Tuning a minibinder against a bacterial amidohydrolase

The target is an amidohydrolase family protein from Dethiosulfatibacter aminovorans, possibly just one domain of it: MDASIIFINGNIVTMDNGMIAEALAVENERILYVGDNSQAMKYLSVDTCVVNLKGKTITPVYNRTNPLGFIDDILREAAESNKDNRIYELLESMTLKASRDKKTGMIREGYLADIVVLDSNPLVLSFEMLESINLESVYIDGSLVYEATKREI

The starting design is a 68-residue minibinder: MEYVDEISEGIFILFYRDLKEEGYSDEEIDERMKNAIRSYLRHEYPDDSEVNEDLVKEVLEEVKEKAQ

Structure prediction before any mutation:
């Protein structure tokens, strides 16, 4: 199988049984492979775009109709749960809701490539620091739908 | 080196070694490695005229040297 995009050198927060991966290969609209850098590179073809994440974080998109709303989704989940502010538990709750269709809400082989590239890892931040995260890019069905302006630091 | 950070260079080295272990011909390895390096460089430096086939070949030769 040949990837259309391979992301390497990243922190891939899959939300699939707590797995954290380094790399992600996308074939058209679907996730082809998620795992190790060198294994992902085996899906390379002449048309593949190789993206160096430089240690940045990928998460699933939880709401396809507002895919730039990653931070707002977490804040809304926290308010609705009236529970603690443990980010991983909030993401698990969001994942349970989003992944009911068994096609989205996780980074898993065969799922839709609906992903957000973040400049930092939400799982190592305090809840109060969430709004400091910047979305660098967003992909829906494996296609880039948002990219931050490169004039930023 | 200059255009490829240390971590990414390590990834290319591992990819090269994997292709060698799987028994691809030298020609096939060169083509796959060049494609990977070219795609990486074009994404990292989309408007840089210094990113050309000579640079891709230079990076590949450095990867091969360090993979020995």
């Amino acid at each position: 199988m040949d990837a259309s995009i391979i992301f390497i050198n990243g922190n891939i927060v899959t939300m699939d049984n707590g797995m954290i991966a380094e790399a992600l290969a996308v074939e058209n609209e679907r996730i082809l492979y998620v795992g190790d850098n060198s294994q992902a590179m085996k899906y390379l073809s002449v048309d593949t775009c190789v993206v160096n994440l430089k240690g940045k974080t990928i998460t699933p998109v939880y709401n396809r109709t507002n895919p730039l709303g990653f931070i707002d989704d977490i804040l809304r989940e926290a308010a609705e749960s009236n529970k603690d502010n443990r980010i991983y538990e909030l993401l698990e709750s969001m994942t349970l809701k989003a992944s009911r269709d068994k096609k989205t809400g996780m980074i898993r082989e065969g799922y839709l490539a609906d992903i957000v590239v973040l400049d930092s890892n939400p799982l190592v931040l305090s809840f109060e620091m969430l709004e400091s995260i910047n979305l660098e890019s967003v992909y829906i069905d494996g296609s880039l739908v948002y990219e931050a302006t490169k004039r930023e630091i | 080196m200059e255009y490829v950070d240390e971590i990414s260079e390590g990834i290319f080295i591992l990819f090269y070694r994997d292709l060698k272990e799987e028994g691809y011909s030298d020609e096939e390895i060169d083509e796959r490695m060049k494609n990977a390096i070219r795609s990486y460089l074009r994404h990292e430096y989309p408007d840089d005229s210094e990113v050309n086939e000579d640079l891709v070949k230079e990076v590949l030769e450095e990867v091969k040297e360090k993979a020995q």

The site on the target comprises a helix bearing N37, S38, M41 and K42, strand residues I8 and C49 through N52, and loop residues including N9, L44, V46, T48 and K54. The binder meets it mainly with two helices. The first faces the target's helix and the I8 and N9 region, while the second lies along the strand containing V50.

All structures and binding changes here are computed, reflecting how a structure prediction model judges each interface, and none is measured. Each mutant is compared with the working design, the best version so far.

We begin with S to V at position 39, in the binder's second helix. The serine hydrogen-bonds to the target backbone at T48 and V50 and rests against V50. Predicted affinity falls sharply, and the serine stays. The model cannot place this mutant with confidence, so there are no new contacts to read. Valine branches close to its own backbone and probably needs more room than the strand allows.

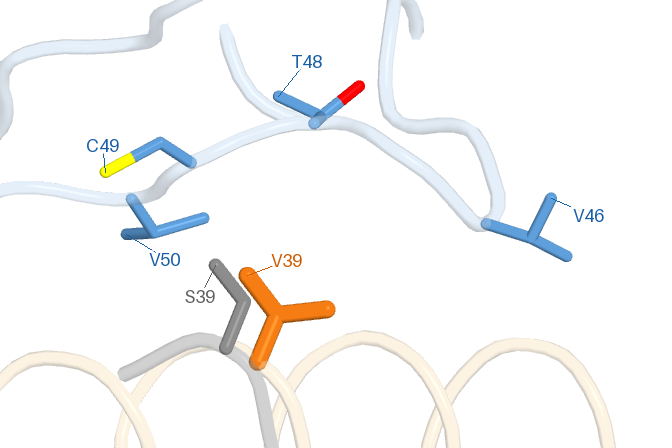
S to V at position 39 near target V46, T48, C49 and V50, with the old side chain gray, the new one orange and target residues blue. Dashes in these pictures mark polar contacts in a single prediction; only those that persist from model to model count as bonds in the text.

One turn back along that helix comes A to G at position 36, where the alanine lies against target L44. This replacement is predicted to boost binding greatly, and it enters the working design. Glycine only grazes target M41, L44 and V50, but binder Y40 gains contact with target I8. Although glycine usually costs helix stability, removing the methyl group may let the helix settle more snugly.

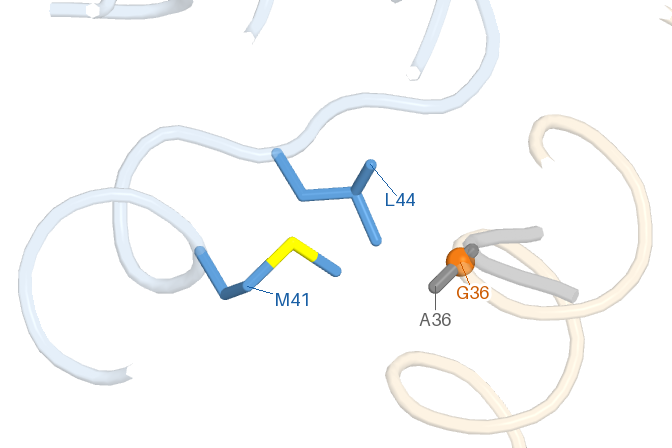
A to G at position 36, with target M41 and L44.

In the first helix, the next mutant has I to V at position 11. The isoleucine touches target I8, N9 and N37. Predicted affinity holds about steady, and isoleucine is retained. Valine keeps only the N37 contact, while binder S8 gains a hydrogen bond to target N9. A slightly shorter hydrophobic side chain seems adequate here.

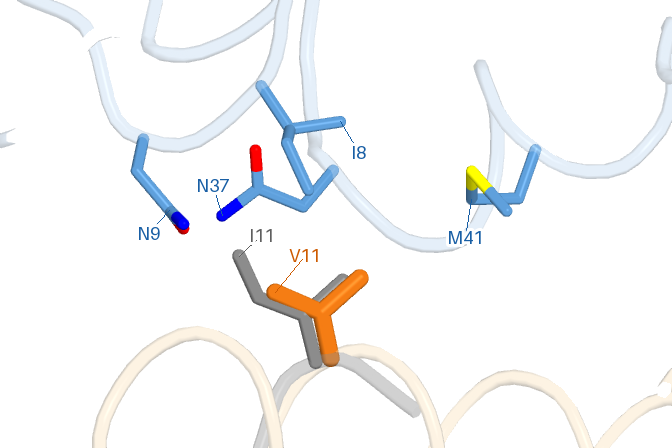
I to V at position 11, with target I8, N9, N37 and M41.

Next is F to I at position 15, whose ring lies across target M41, K42 and L44. The replacement is predicted to diminish binding severely and is dropped. No reliable arrangement of the complex emerges. Isoleucine is also hydrophobic, so the likely problem is shape: a short, branched chain cannot cover the surface that a flat ring does.

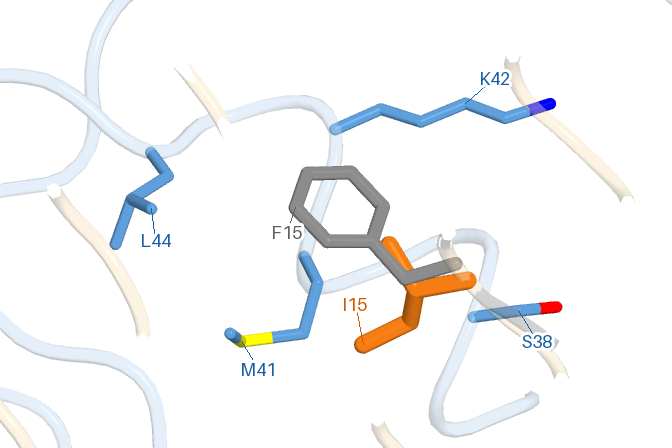
F to I at position 15, with target S38, M41, K42 and L44.

Farther along the first helix, E to Q at position 22 alters a residue that forms a salt bridge with target K42. Predicted affinity falls, so glutamate remains. Glutamine hardly reaches the lysine, and binder D18 loses its contact with K42 too. Since glutamine is nearly the same size as glutamate, the missing negative charge is the likely cause.

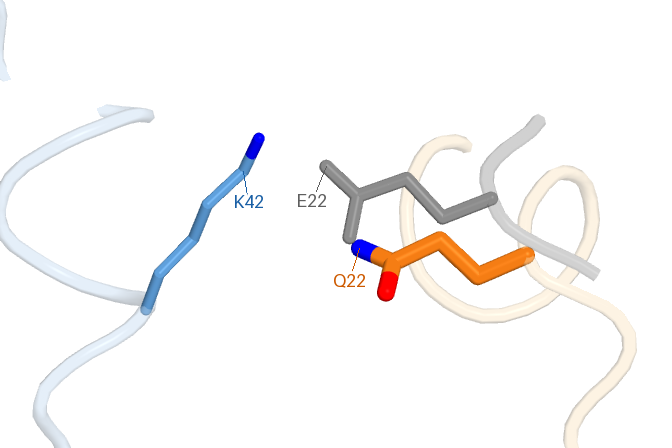
E to Q at position 22, with target K42.

Now consider S to A at position 39, where the serine still touches target V50 and bonds to the backbone of T48 and V50. Predicted affinity rises, and alanine joins G36 in the working design. It keeps the V50 contact without either hydrogen bond. Alanine favors helices and buries no polar group, which may outweigh those bonds. Taken with the valine result, this suggests that smallness matters more here than polarity.

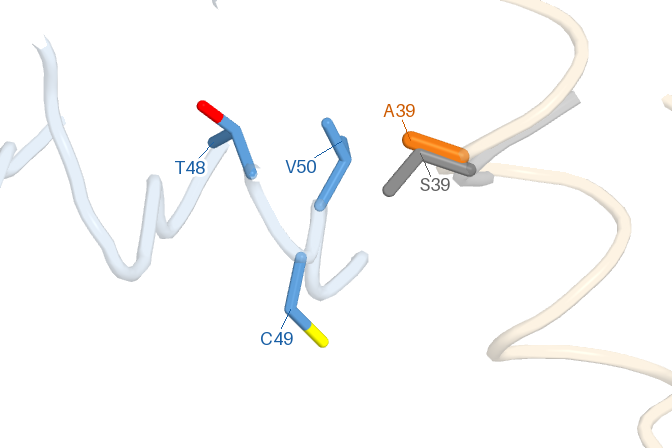
S to A at position 39, with target T48, C49 and V50.

The following mutant carries H to Q at position 43. The histidine sits against target C49, V50 and V51. This is predicted to diminish binding, and histidine is kept. Glutamine still touches V50 and V51 but loses C49. A rigid ring probably covers this stretch of strand better than a flexible amide side chain.

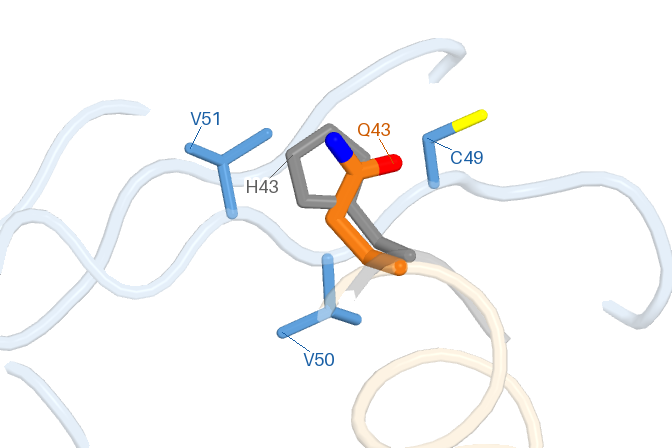
H to Q at position 43, with target C49, V50 and V51.

With A39 now in place, I to V at position 11 is tried again, the isoleucine still contacting target I8, N9 and N37. There is little change in predicted affinity, and the working design stays as it is. As before, valine touches only N37, and binder S8 picks up a hydrogen bond to target N9, which may offset the lost packing.

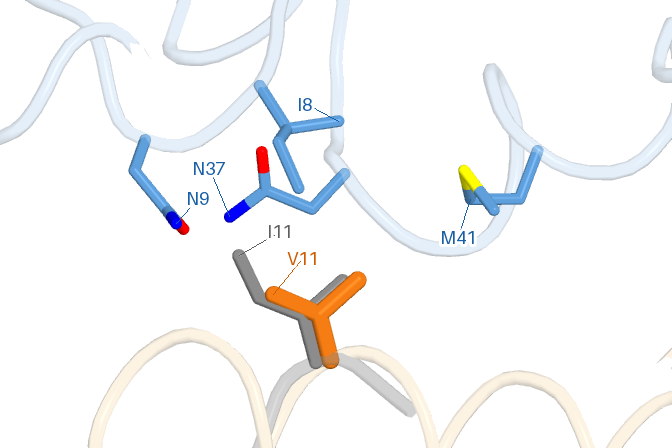
I to V at position 11, shown beside target I8, N9, N37 and M41.

Then comes F to W at position 15, where phenylalanine currently contacts target M41 and K42. Predicted affinity falls, and the replacement is set aside. Tryptophan touches M41 and L44 but leaves K42, and binder F12 loses its contact with target M41. The larger ring seems to disturb neighboring packing, although it is tolerated better than isoleucine was.

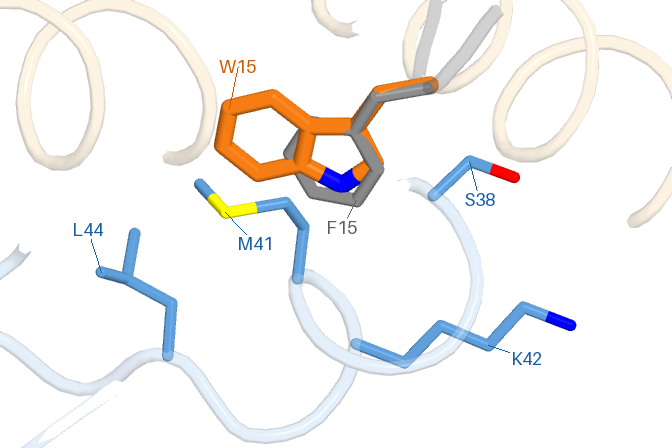
F to W at position 15, with target S38, M41, K42 and L44.

In the second helix, Y to F at position 40 removes a single hydroxyl group. The tyrosine nestles against target I8, V50 and N52 and hydrogen-bonds to N52. The replacement is predicted to diminish binding, so tyrosine stays. Phenylalanine preserves all three packing contacts but cannot make the hydrogen bond, and binder I7 loses touch with target N9. The hydroxyl probably helps hold the binder in position.

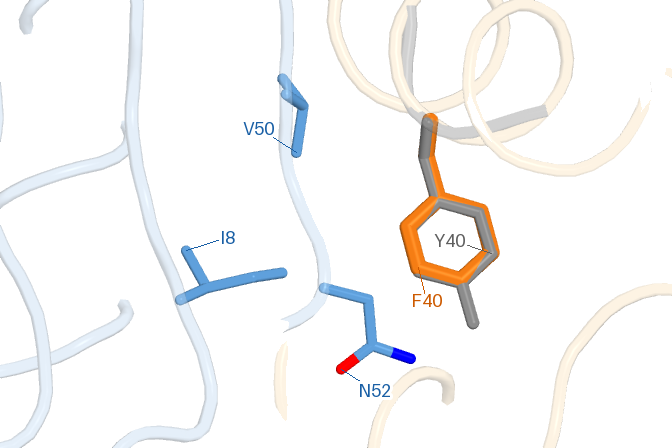
Y to F at position 40, with target I8, V50 and N52.

Another mutant has I to A at position 11, the residue touching target I8, N9 and N37. Predicted affinity falls steeply, and alanine is not adopted. It contacts only N37, while binder S8 gains a hydrogen bond to target N9 and binder F15 reaches target L44. These contacts resemble those seen with valine, so they do not explain the difference. Alanine may simply leave too much space unfilled.

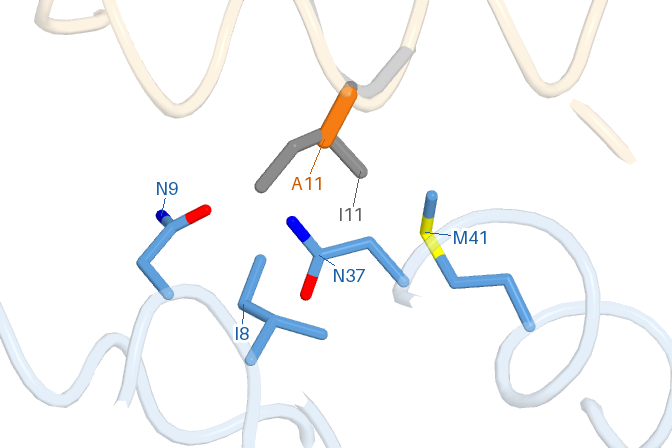
I to A at position 11, with target I8, N9, N37 and M41.

Next, E to Y at position 44 changes the binder glutamate that pairs with target K54. The result is a large fall in predicted affinity, and glutamate is retained. The model finds no convincing placement for the mutant. Tyrosine both removes the charge and adds a bulky ring, and either could be responsible.

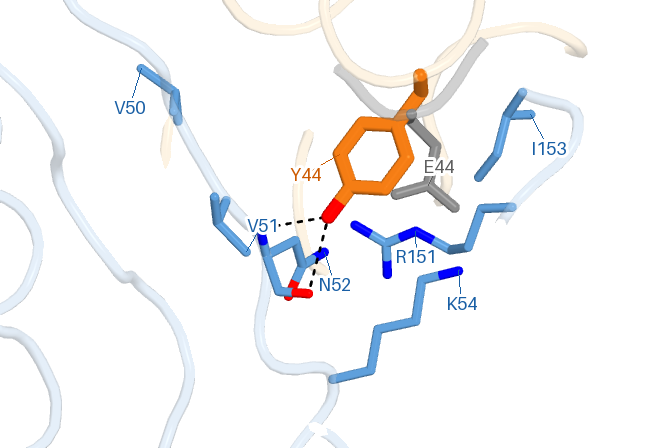
E to Y at position 44, with target V50, V51, N52, K54, R151 and I153.

We return to the center of the second helix for A to V at position 39, where alanine rests on target V50. Valine is predicted to diminish binding drastically and is discarded. Once more, the position of the binder becomes uncertain. Alanine has no side-chain hydrogen bonds to lose, which strengthens the inference that valine is too bulky here.

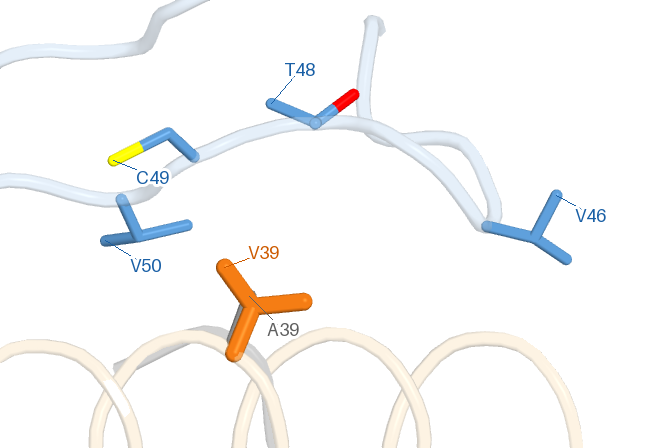
A to V at position 39, with target V46, T48, C49 and V50.

Next door is Y to S at position 40, replacing the residue that touches target I8, V50 and N52 and hydrogen-bonds to N52. Predicted affinity falls, leaving tyrosine in place. Serine touches only V50. Elsewhere, binder D5 loses its hydrogen bond to target N52, and binder I7 and F12 part from target N9 and M41, respectively. Neither a ring alone nor a hydroxyl on a short side chain matches tyrosine, so the position seems to need both together.

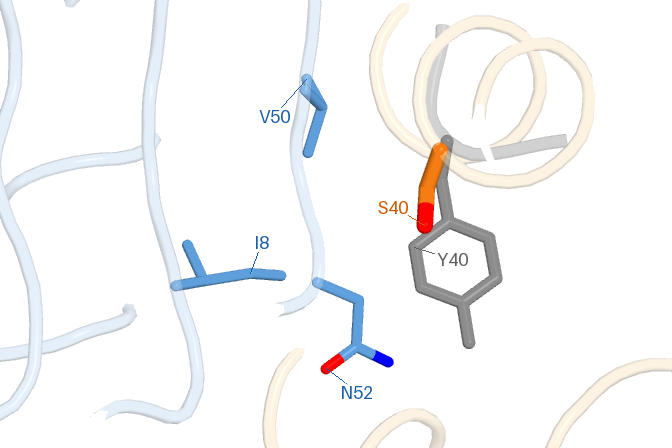
Y to S at position 40, with target I8, V50 and N52.

Near the start of the first helix, I to K at position 7 changes a residue that contacts target N9. This replacement is predicted to boost binding and is carried forward. Lysine still touches N9, and binder S8 gains a hydrogen bond to it. Binder I11 gains target M41, binder F15 trades target K42 for L44, and binder D18 loses a hydrogen bond to target S38. Lysine forms no salt bridge with the target, so the benefit may come from a small shift of the helix and a better match to this polar spot.

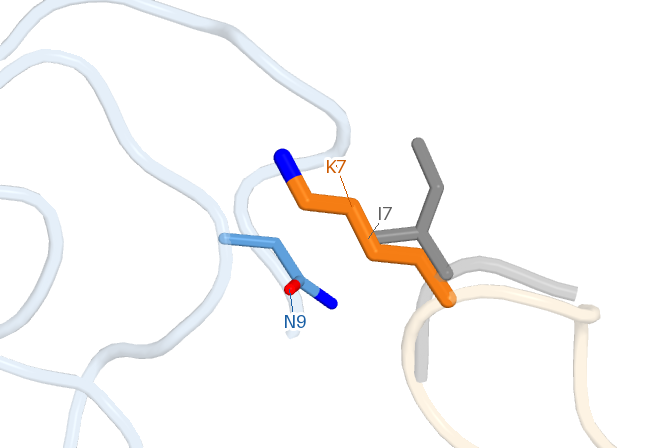
I to K at position 7, with target N9.

On this updated working design, E to Y at position 44 is repeated, with the glutamate still forming its salt bridge to target K54. Predicted affinity again falls a long way, and glutamate stays. The complex cannot be modelled with confidence, suggesting that K7 does not compensate for disrupting this end of the interface.

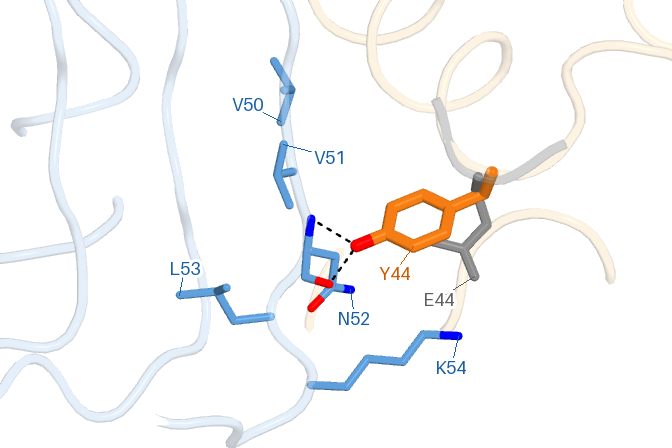
E to Y at position 44, with target V50, V51, N52, L53 and K54.

Then we have F to E at position 15, where the ring now lies on target M41 and L44. Glutamate is predicted to diminish binding greatly and is not kept. No dependable placement results. Putting a charge against two hydrophobic residues is probably costly, and the ring's packing is forfeited as well.

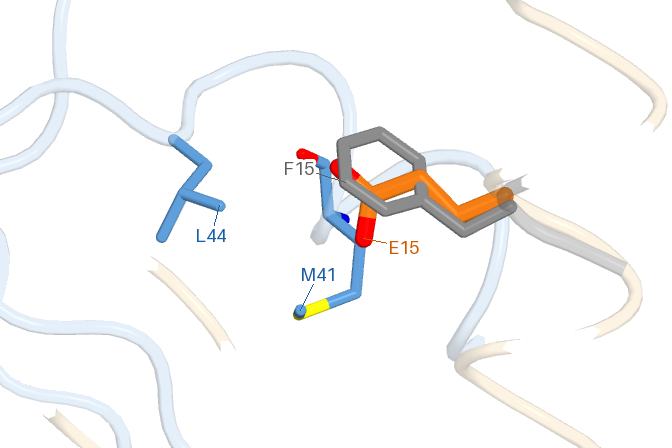
F to E at position 15, with target M41 and L44.

With K7 present, I to V at position 11 meets different surroundings, since the isoleucine now touches target I8, N37 and M41. Predicted affinity is essentially unchanged, and the working design keeps isoleucine. Valine maintains all three contacts, and binder D18 gains one with target K42. The extra carbon of isoleucine again appears dispensable.

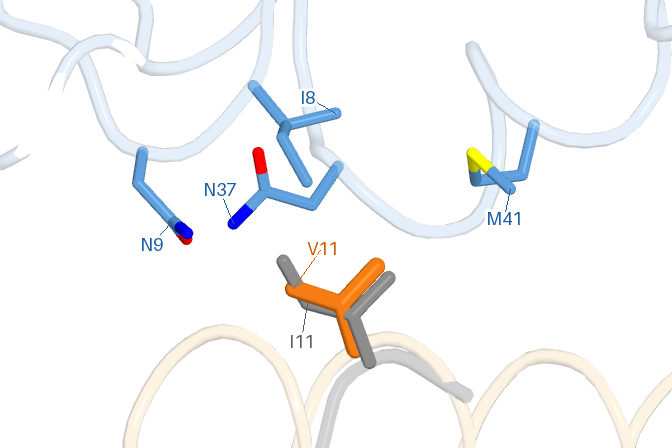
I to V at position 11, among target I8, N9, N37 and M41.

The best design overall combines A to G at position 36, S to A at position 39 and I to K at position 7. Its interface is modelled with confidence, and its predicted affinity is far above that of the starting design. Its sequence is: MEYVDEKSEGIFILFYRDLKEEGYSDEEIDERMKNGIRAYLRHEYPDDSEVNEDLVKEVLEEVKEKAQ

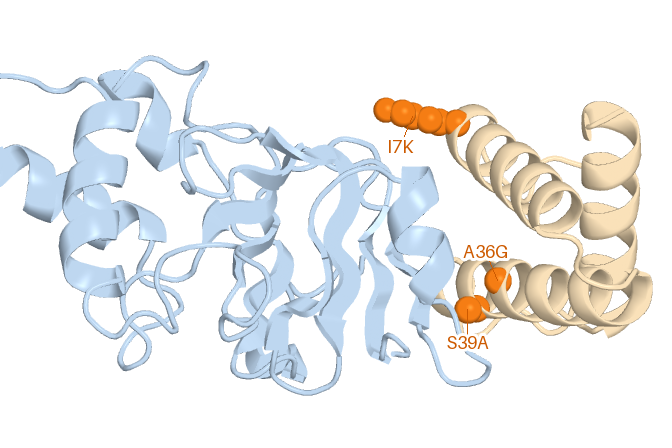
The whole final complex, with the target pale blue, the binder pale orange and the side chains that differ from the start as orange spheres.

For this target, the predictions favor a second helix that carries very small residues where it approaches target L44 and V50: glycine at binder position 36 and alanine at 39. Beside them, they favor tyrosine at 40, to cover target I8 and V50 and bond to N52, and histidine at 43 against the target's strand. In the first helix, they favor phenylalanine at 15 over target M41 and L44, isoleucine or valine at 11, and lysine over isoleucine at 7. Glutamates at binder positions 22 and 44 flank this core, pairing with target K42 and K54. The choices to avoid, by the same predictions, are valine at 39, alanine at 11, a branched, oversized or acidic side chain at 15, loss of the hydroxyl or ring at 40, glutamine at 22 or 43, and tyrosine at 44.